Engineer: The target is a thiol-disulfide oxidoreductase from Actinomycetes: MSGTLFFDGKCGMCTRSRDFLLKLNRTGELHTEPLQTPGTSERLGIPDSALMDAVRWLDSNGDVYAGAEAANAAVSAALGTRIPLTVYRIPGIRSLEDAVYRWVADHRYRLPGTTPYCESHPVSC

The starting minibinder is: LSPEELAMLLFYALYGLHAALSVYLDRRRRRGGDDDDDEDDDVRAVVKAAVDNIREAIEEIRNQ

Backbone model:
């Protein structure tokens, strides 16, 4: 399962979470870009007003995932197994992970993190 | 420690465990249980990455 995780590159916590996923990337199938990459709204088919609401996963088939589903897809790609994504799709687990993700995402700029990706890589943003 | 920071640390701990368990179950299924040494190395790597992520998050909190 190959794809690209689009993350908030101006968020330090989000950047650290991306760095963690790269450490898990045993397959080489996980790629990352900041959501701030020019043209991302058009590539994903998501309006600019909603683009920054959640992380996005674009798979090799062109399907777009959001939020906790995207995070589980990225973990599945990094680990070379679909088990994380399959577990996420269990309705009770999906609801719980969506709620946790939503709370974390709503507070992401208040949470500590590392140097934002866009600060370290200003050309990409 | 603020409630937001505690929630973030808990979030990372739970997802680290989820990732480690997923690798354990996947490797166990693929191998049929005969080749456990590779399974242990994969699980250990995921656990190490999760612990390192939590430790780094704690250091970032302390440096604020």
């Amino acid at each position: 399962m190959s794809g690209t995780l689009f993350f908030d590159g101006k968020c330090g916590m989000c950047t650290r979470s991306r760095d963690f996923l790269l450490k898990l990337n045993r397959t080489g199938e996980l790629h990352t870009e900041p959501l701030q990459t020019p043209g991302t709204s058009e590539r994903l088919g998501i309006p600019d007003s909603a683009l920054m609401d959640a992380v996005r996963w674009l798979d090799s088939n062109g399907d777009v995932y959001a939020g906790a589903e995207a995070a589980n897809a990225a973990v599945s790609a990094a680990l070379g197994t679909r088990i994380p994504l399959t577990v996420y799709r269990i309705p009770g687990i999906r609801s719980l992970e969506d709620a946790v993700y939503r709370w974390v995402a709503d507070h992401r700029y208040r949470l500590p993190g590392t140097t934002p990706y866009c600060e370290s890589h200003p050309v990409s943003c | 420690l603020s409630p937001e920071e505690l929630a973030m640390l808990l979030f990372y701990a739970l997802y680290g465990l989820h990732a480690a368990l997923s690798v354990y179950l996947d490797r166990r299924r693929r191998r049929g249980g005969d080749d456990d040494d590779d399974e242990d190395d994969d699980v250990r790597a995921v656990v190490k990455a999760a612990v390192d992520n939590i430790r780094e998050a704690i250091e970032e909190i302390r440096n604020q």

Analyst: However plausible they look, the structures and binding effects here are all computed, not measured.

Engineer: The first step swaps E to Q at binder position 5, where the glutamate in helix 1 rests against the target's P112. How does the variant rank against the starting design, our reference?

Analyst: Level with it in predicted binding, so E5 stays. Glutamine lies against the same proline, which suggests this contact does not need a negative charge.

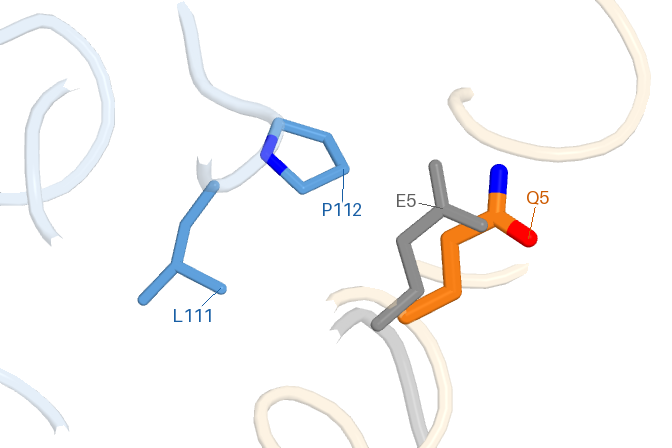
E to Q at position 5, with the old side chain in gray, the new one in orange and target residues L111 and P112 in blue. Here and below, any dashes link polar atoms that lie close in one sampled model; the discussion ignores those that don't recur across predictions.

Engineer: Next is H to N at position 18 in helix 1, where histidine sits against the target's P84 and V87. Does the variant bind less or more avidly than the reference?

Analyst: More avidly, by prediction, and it becomes the reference. Asparagine only grazes the target's N72 and P84. Elsewhere, binder A45 now meets target R26, and binder R27 is no longer close to that like charge. The smaller side chain may let the binder settle with less repulsion.

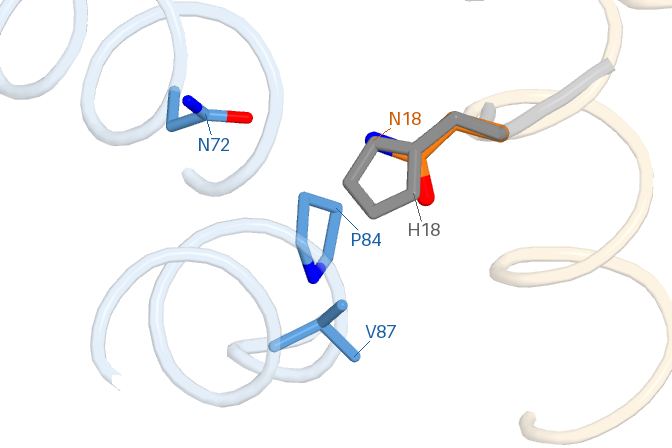
H to N at position 18, with target residues N72, P84 and V87.

Engineer: Binder E60 in helix 2 touches the target's R16 and G113, forming a salt bridge with the arginine. Would E to Y at position 60 disrupt binding?

Analyst: Yes, predicted binding weakens, so E60 stays. Tyrosine lies against target G113 and T114 but leaves R16, which also loses its hydrogen bond from binder Y12. Removing the charge pair probably costs more than a new bridge from binder E56 to that arginine repays.

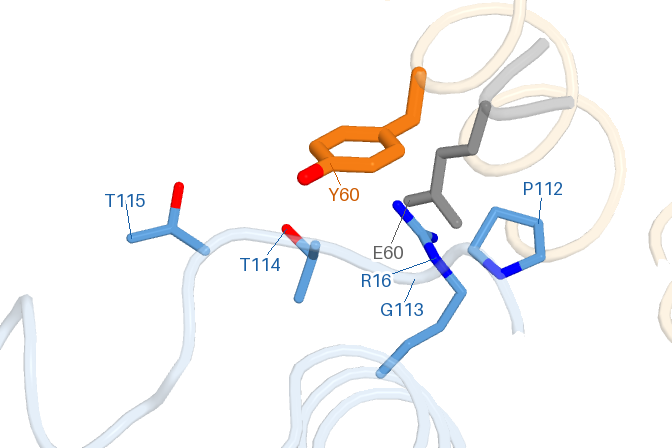
E to Y at position 60, with target residues R16, G113 and T114.

Engineer: Binder N53 in helix 2 leans on the target's F20. Would N to R at position 53 help or hurt the interaction?

Analyst: It is predicted to hurt badly, and the swap is dropped. No reliable bound arrangement emerges, so there are no contacts to read. A long, positive side chain may be unwelcome near target R16.

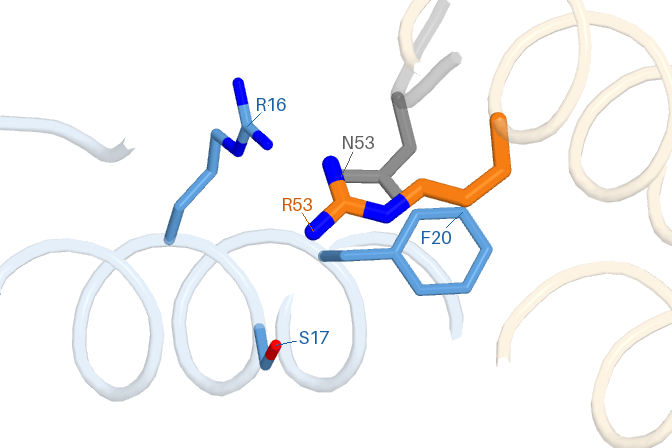
N to R at position 53, with target residues R16, S17 and F20.

Engineer: This step pairs R to I at position 29 with D to S at position 42. Binder R29 in helix 1 brushes target I83, while D42 in helix 2 forms a salt bridge with target R26. Where does the pair rank?

Analyst: Below the reference in modelled binding, so neither is kept. Isoleucine finds no lasting contact, and serine replaces the bridge with a hydrogen bond. Binder Y12 and R27 also lose hydrogen bonds to target R16 and the L79 backbone, respectively. The lost charge pair is a plausible cause, but the swaps cannot be separated.

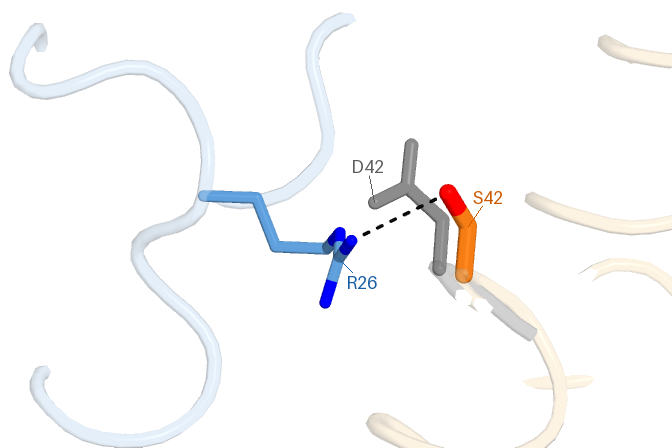
D to S at position 42, with target residue R26.

Engineer: Now come V to F at position 46 and A to Q at position 57, both in helix 2. The valine nestles against target L24 and R26, and the alanine just reaches target R16. Is binding less or more avid?

Analyst: Far less avid, as computed, and both are discarded. The binder has no dependable placement. Phenylalanine may crowd the space that valine fills, though the glutamine could contribute.

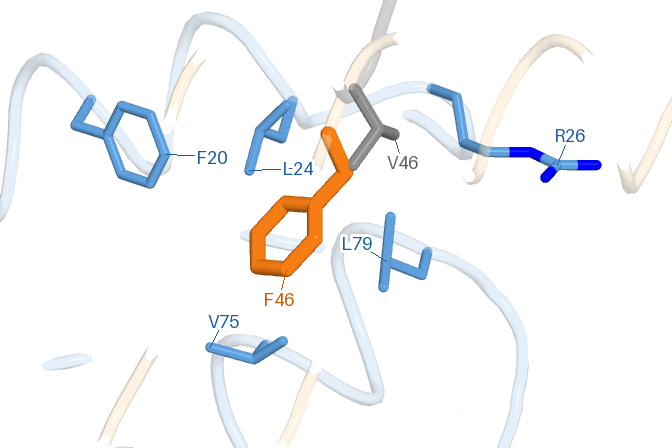
V to F at position 46, with target residues F20, L24, R26, V75 and L79.

Engineer: In helix 1, binder Y12 lies along target R16 and hydrogen-bonds to it and S17. Binder Y15 lies against target N72 and hydrogen-bonds to it and E97. Would Y to N at position 12 with Y to P at position 15 disrupt binding?

Analyst: Yes, binding is expected to weaken, so both tyrosines stay. Asparagine keeps only the hydrogen bond to target R16, and proline makes no stable contact. Binder E4 loses its salt bridge to target R110, and helix 2 loses some packing on target F20 and L24. Proline may distort the helix, but the shorter residue at 12 could matter too.

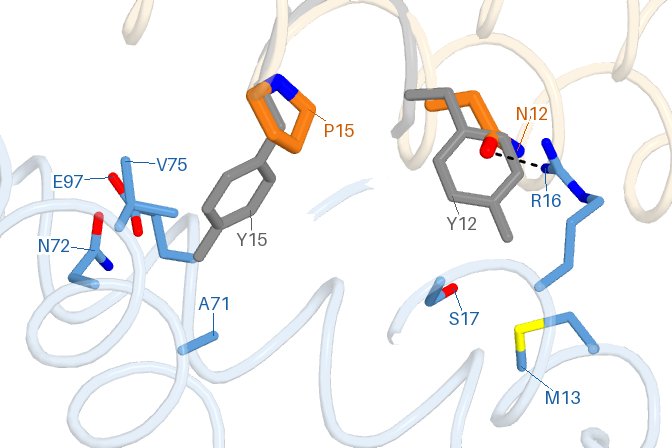
Y to N at position 12 and Y to P at position 15, with target residues R16, S17, N72 and E97.

Engineer: Binder S22 in helix 1 tucks against the target's I83 and P84. Would S to F at position 22 help or hurt?

Analyst: Hurt, by a large predicted margin, so serine stays. The variant yields no trustworthy complex. The helix probably passes too close to the target here to admit a bulky ring.

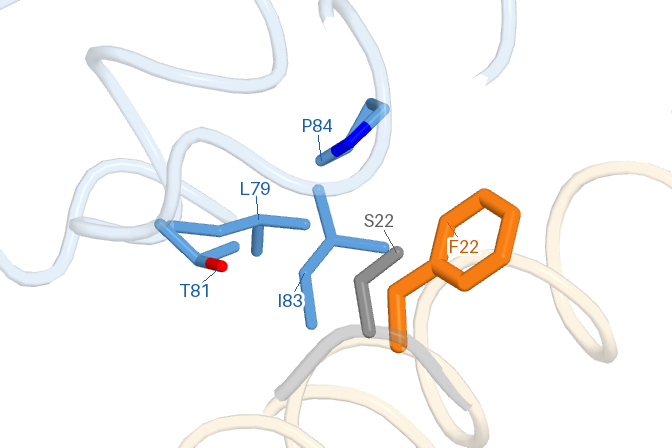
S to F at position 22, with target residues L79, T81, I83 and P84.

Engineer: How does N to Y at position 53 rank, replacing the asparagine that touches target F20?

Analyst: Far below the reference in predicted binding, and it is not kept. An aromatic partner for target F20 sounds reasonable, yet no convincing binding mode appears. The ring may fit poorly in the space available.

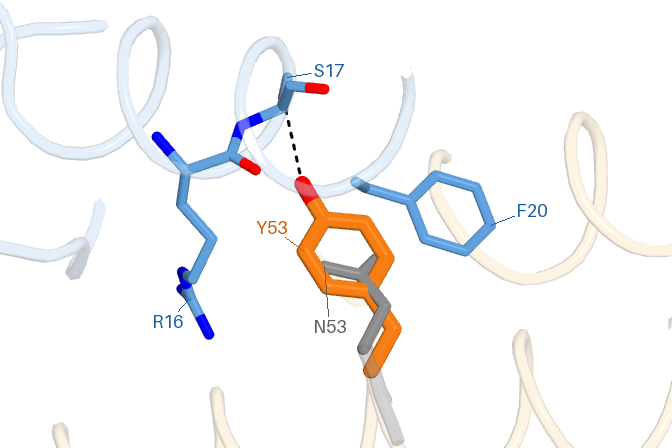
N to Y at position 53, with target residues R16, S17 and F20.

Engineer: N to G at position 53 removes the side chain that meets target F20. Does that variant bind less or more avidly?

Analyst: Much less avidly, by prediction, so the reference stands. Its position on the target is unresolved. Glycine gives up side-chain packing and tends to loosen helices, and either could be responsible.

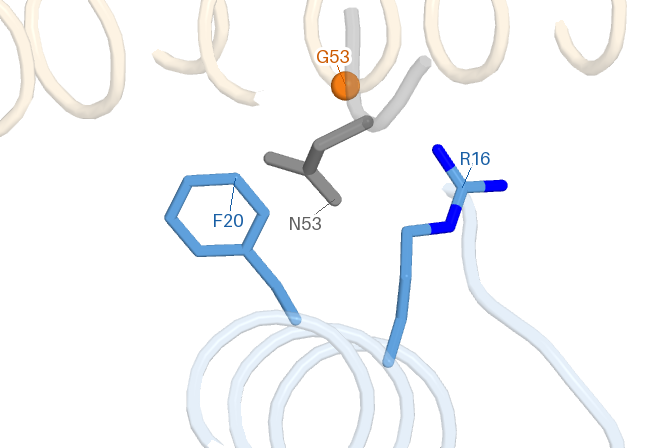
N to G at position 53, with target residues R16 and F20.

Engineer: Would N to A at position 53, leaving a methyl group where asparagine meets target F20, disrupt binding?

Analyst: Yes, modelled binding is severely disrupted, and alanine is dropped. Again there is no reliable complex. Since alanine favors helices, flexibility alone seems an unlikely explanation at this position. Asparagine's size and polar amide may both matter.

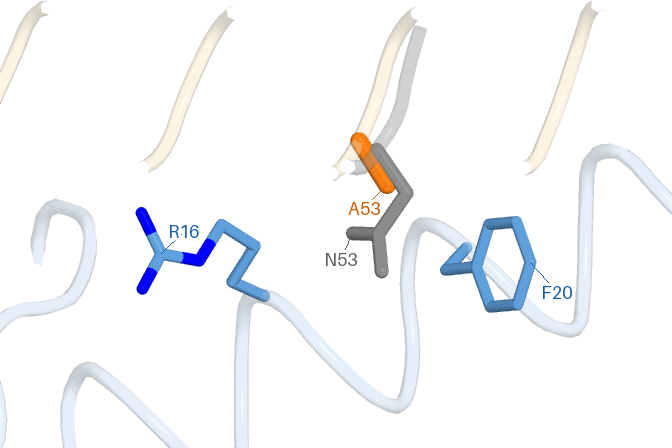
N to A at position 53, with target residues R16 and F20.

Engineer: Binder F11 in helix 1 presses on the target's V100. Would F to V at position 11 help or hurt?

Analyst: Neither, really, in the prediction, so F11 stays. Valine only skims target V100, which suggests that a smaller hydrophobic residue is enough in this design.

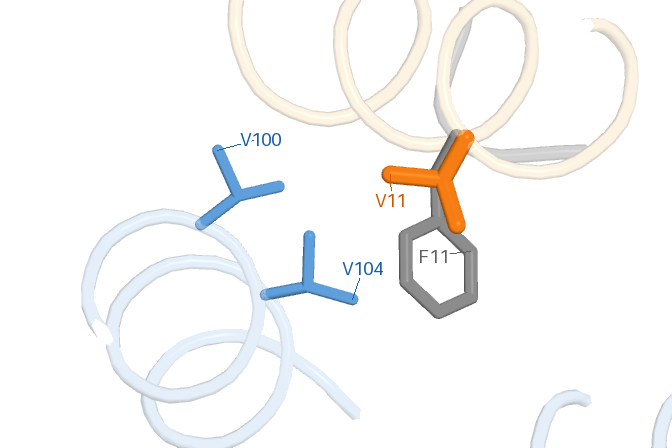
F to V at position 11, with target residues V100 and V104.

Engineer: N to E at position 53 puts an acid in place of the asparagine against target F20. How does it rank?

Analyst: Far below the reference in computed binding, so it is discarded. Glutamate keeps the F20 contact and forms a salt bridge with target R16. However, binder Y12 loses both its packing and its hydrogen bond to that arginine, and binder R27 loses its bond to the target's L79 backbone. The new bridge may come at the expense of more useful contacts.

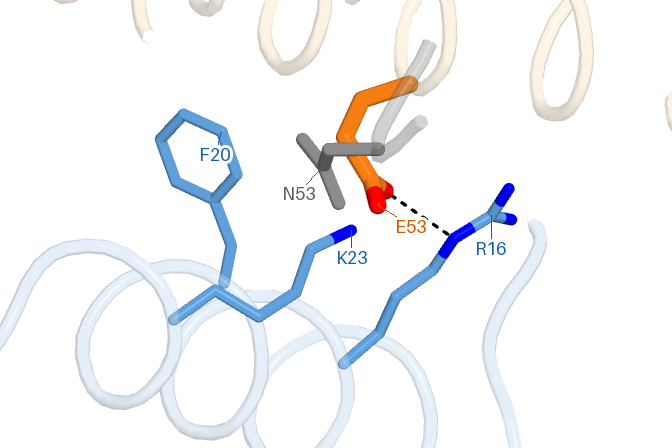
N to E at position 53, with target residues R16, F20 and K23.

Engineer: This step combines Y to I at position 15 with V to F at position 46. The tyrosine hydrogen-bonds to target N72 and E97, and the valine touches target L24 and R26. Is binding less or more avid?

Analyst: Far less avid, as predicted, and neither swap is kept. No credible bound structure emerges. Both variants carrying F46 fare this way, which casts suspicion on its bulk, but that swap never appears alone.

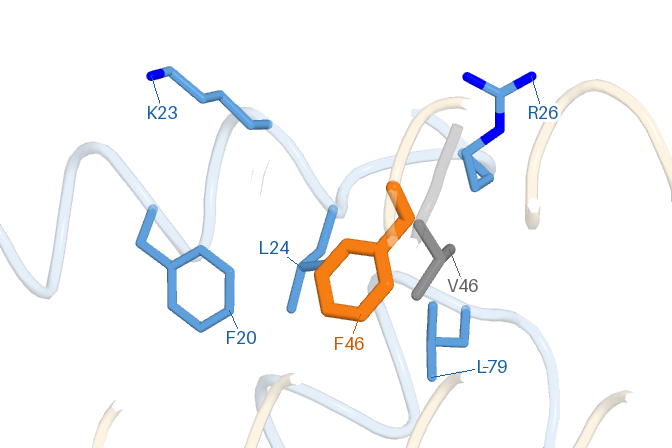
V to F at position 46, with the variant laid onto the earlier design's pose beside target residues F20, K23, L24, R26 and L79.

Engineer: Would N to W at position 53, exchanging the asparagine on target F20 for an indole ring, disrupt binding?

Analyst: Yes, predicted binding is weaker, so N53 stays. Tryptophan spreads across target R16, S17 and F20, and binder Y15 gains contact with target A71 and V75. But binder Y12 loses its hydrogen bonds to target R16 and S17, so the ring may be displacing a useful polar network.

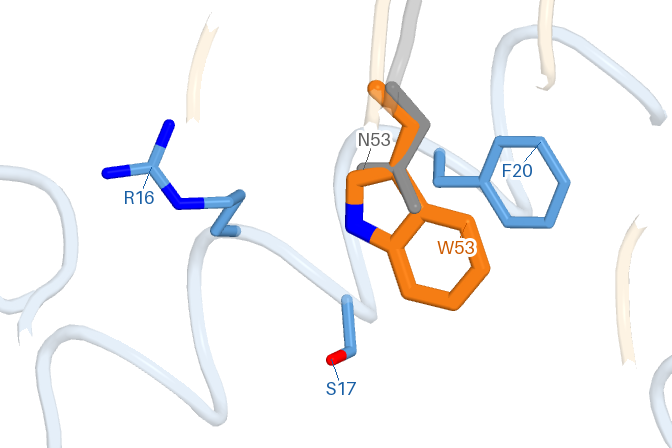
N to W at position 53, with target residues R16, S17 and F20.

Engineer: Take E to I at position 5 with N to F at position 53. In the reference, the glutamate lightly touches target L111 and P112, and the asparagine meets target F20. Would the pair help or hurt?

Analyst: It is expected to hurt greatly, and both are dropped. The binder cannot be placed with any certainty. The other swaps at 53 make phenylalanine the likelier cause, though isoleucine is not cleared.

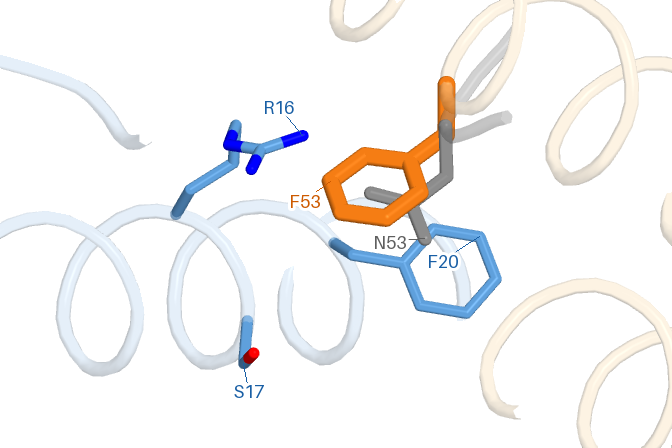
N to F at position 53, with target residues R16, S17 and F20.

Engineer: Now take Y to L at position 15 with A to T at position 50. The tyrosine hydrogen-bonds to target N72 and E97, and the alanine in helix 2 rests on target F20. How does this variant rank?

Analyst: Far above the reference in predicted binding, and both swaps are carried forward. Leucine gives up those hydrogen bonds and settles against target A71 and V75, while threonine keeps the F20 contact. Binder E4 and E5 gain packing on target L111, and binder M8 gains target M13 while leaving P112. Leucine may suit this nonpolar patch and threonine may fill the space beside F20 better, but neither can be credited alone.

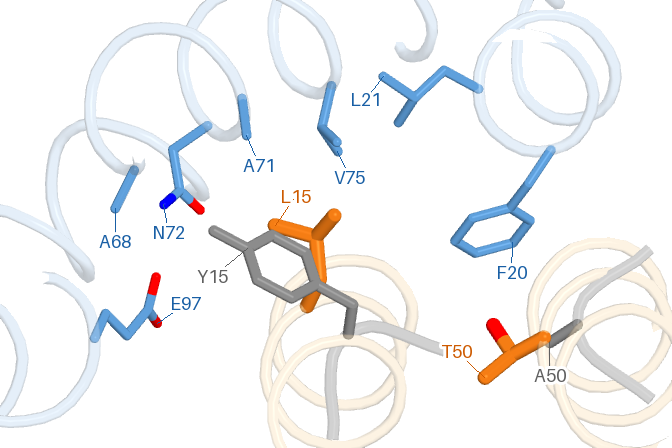
Y to L at position 15 and A to T at position 50, with target residues F20, A71, N72, V75 and E97.

Engineer: Which design is best overall?

Analyst: The one with Y to L at position 15, H to N at position 18 and A to T at position 50. It has a confidently modelled interface and is predicted to bind far better than the start.

Its sequence is: LSPEELAMLLFYALLGLNAALSVYLDRRRRRGGDDDDDEDDDVRAVVKATVDNIREAIEEIRNQ

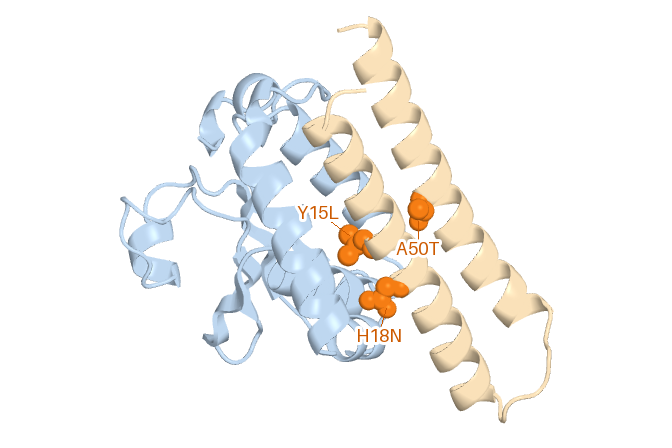
The whole final complex, with the target in pale blue, the binder in pale orange and the changed binder side chains L15, N18 and T50 as orange spheres.

Engineer: What does this target want from a binder?

Analyst: The predictions favor a nonpolar face on helix 1, with binder M8 against target M13, V104 and L111, F11 against target A68, A71, V100 and Y101, and L15 against target A71 and V75. Valine at 11 looks tolerable in the earlier design. Further along, compact polar residues fit: binder N18, which in the final design hydrogen-bonds to target N72 and the P84 backbone, and binder S22.

They also favor keeping binder Y12 bonded to target R16 and S17, with acids at binder 42 and 60 paired to target R26 and R16, respectively. On helix 2, modest side chains suit the surface: binder V46 on target L24, and binder T50 and N53 on target F20. The gain from L15 and T50 belongs to the pair.

The predictions argue against a bulky ring at 22 and against losing the acid at 60. Paired swaps add less certain warnings about phenylalanine at 46, proline at 15 and losing the acid at 42. Above all, they favor the small, neutral amide of N53, where every replacement tried, whether smaller, aromatic or charged, lowers predicted binding, even when it adds contacts.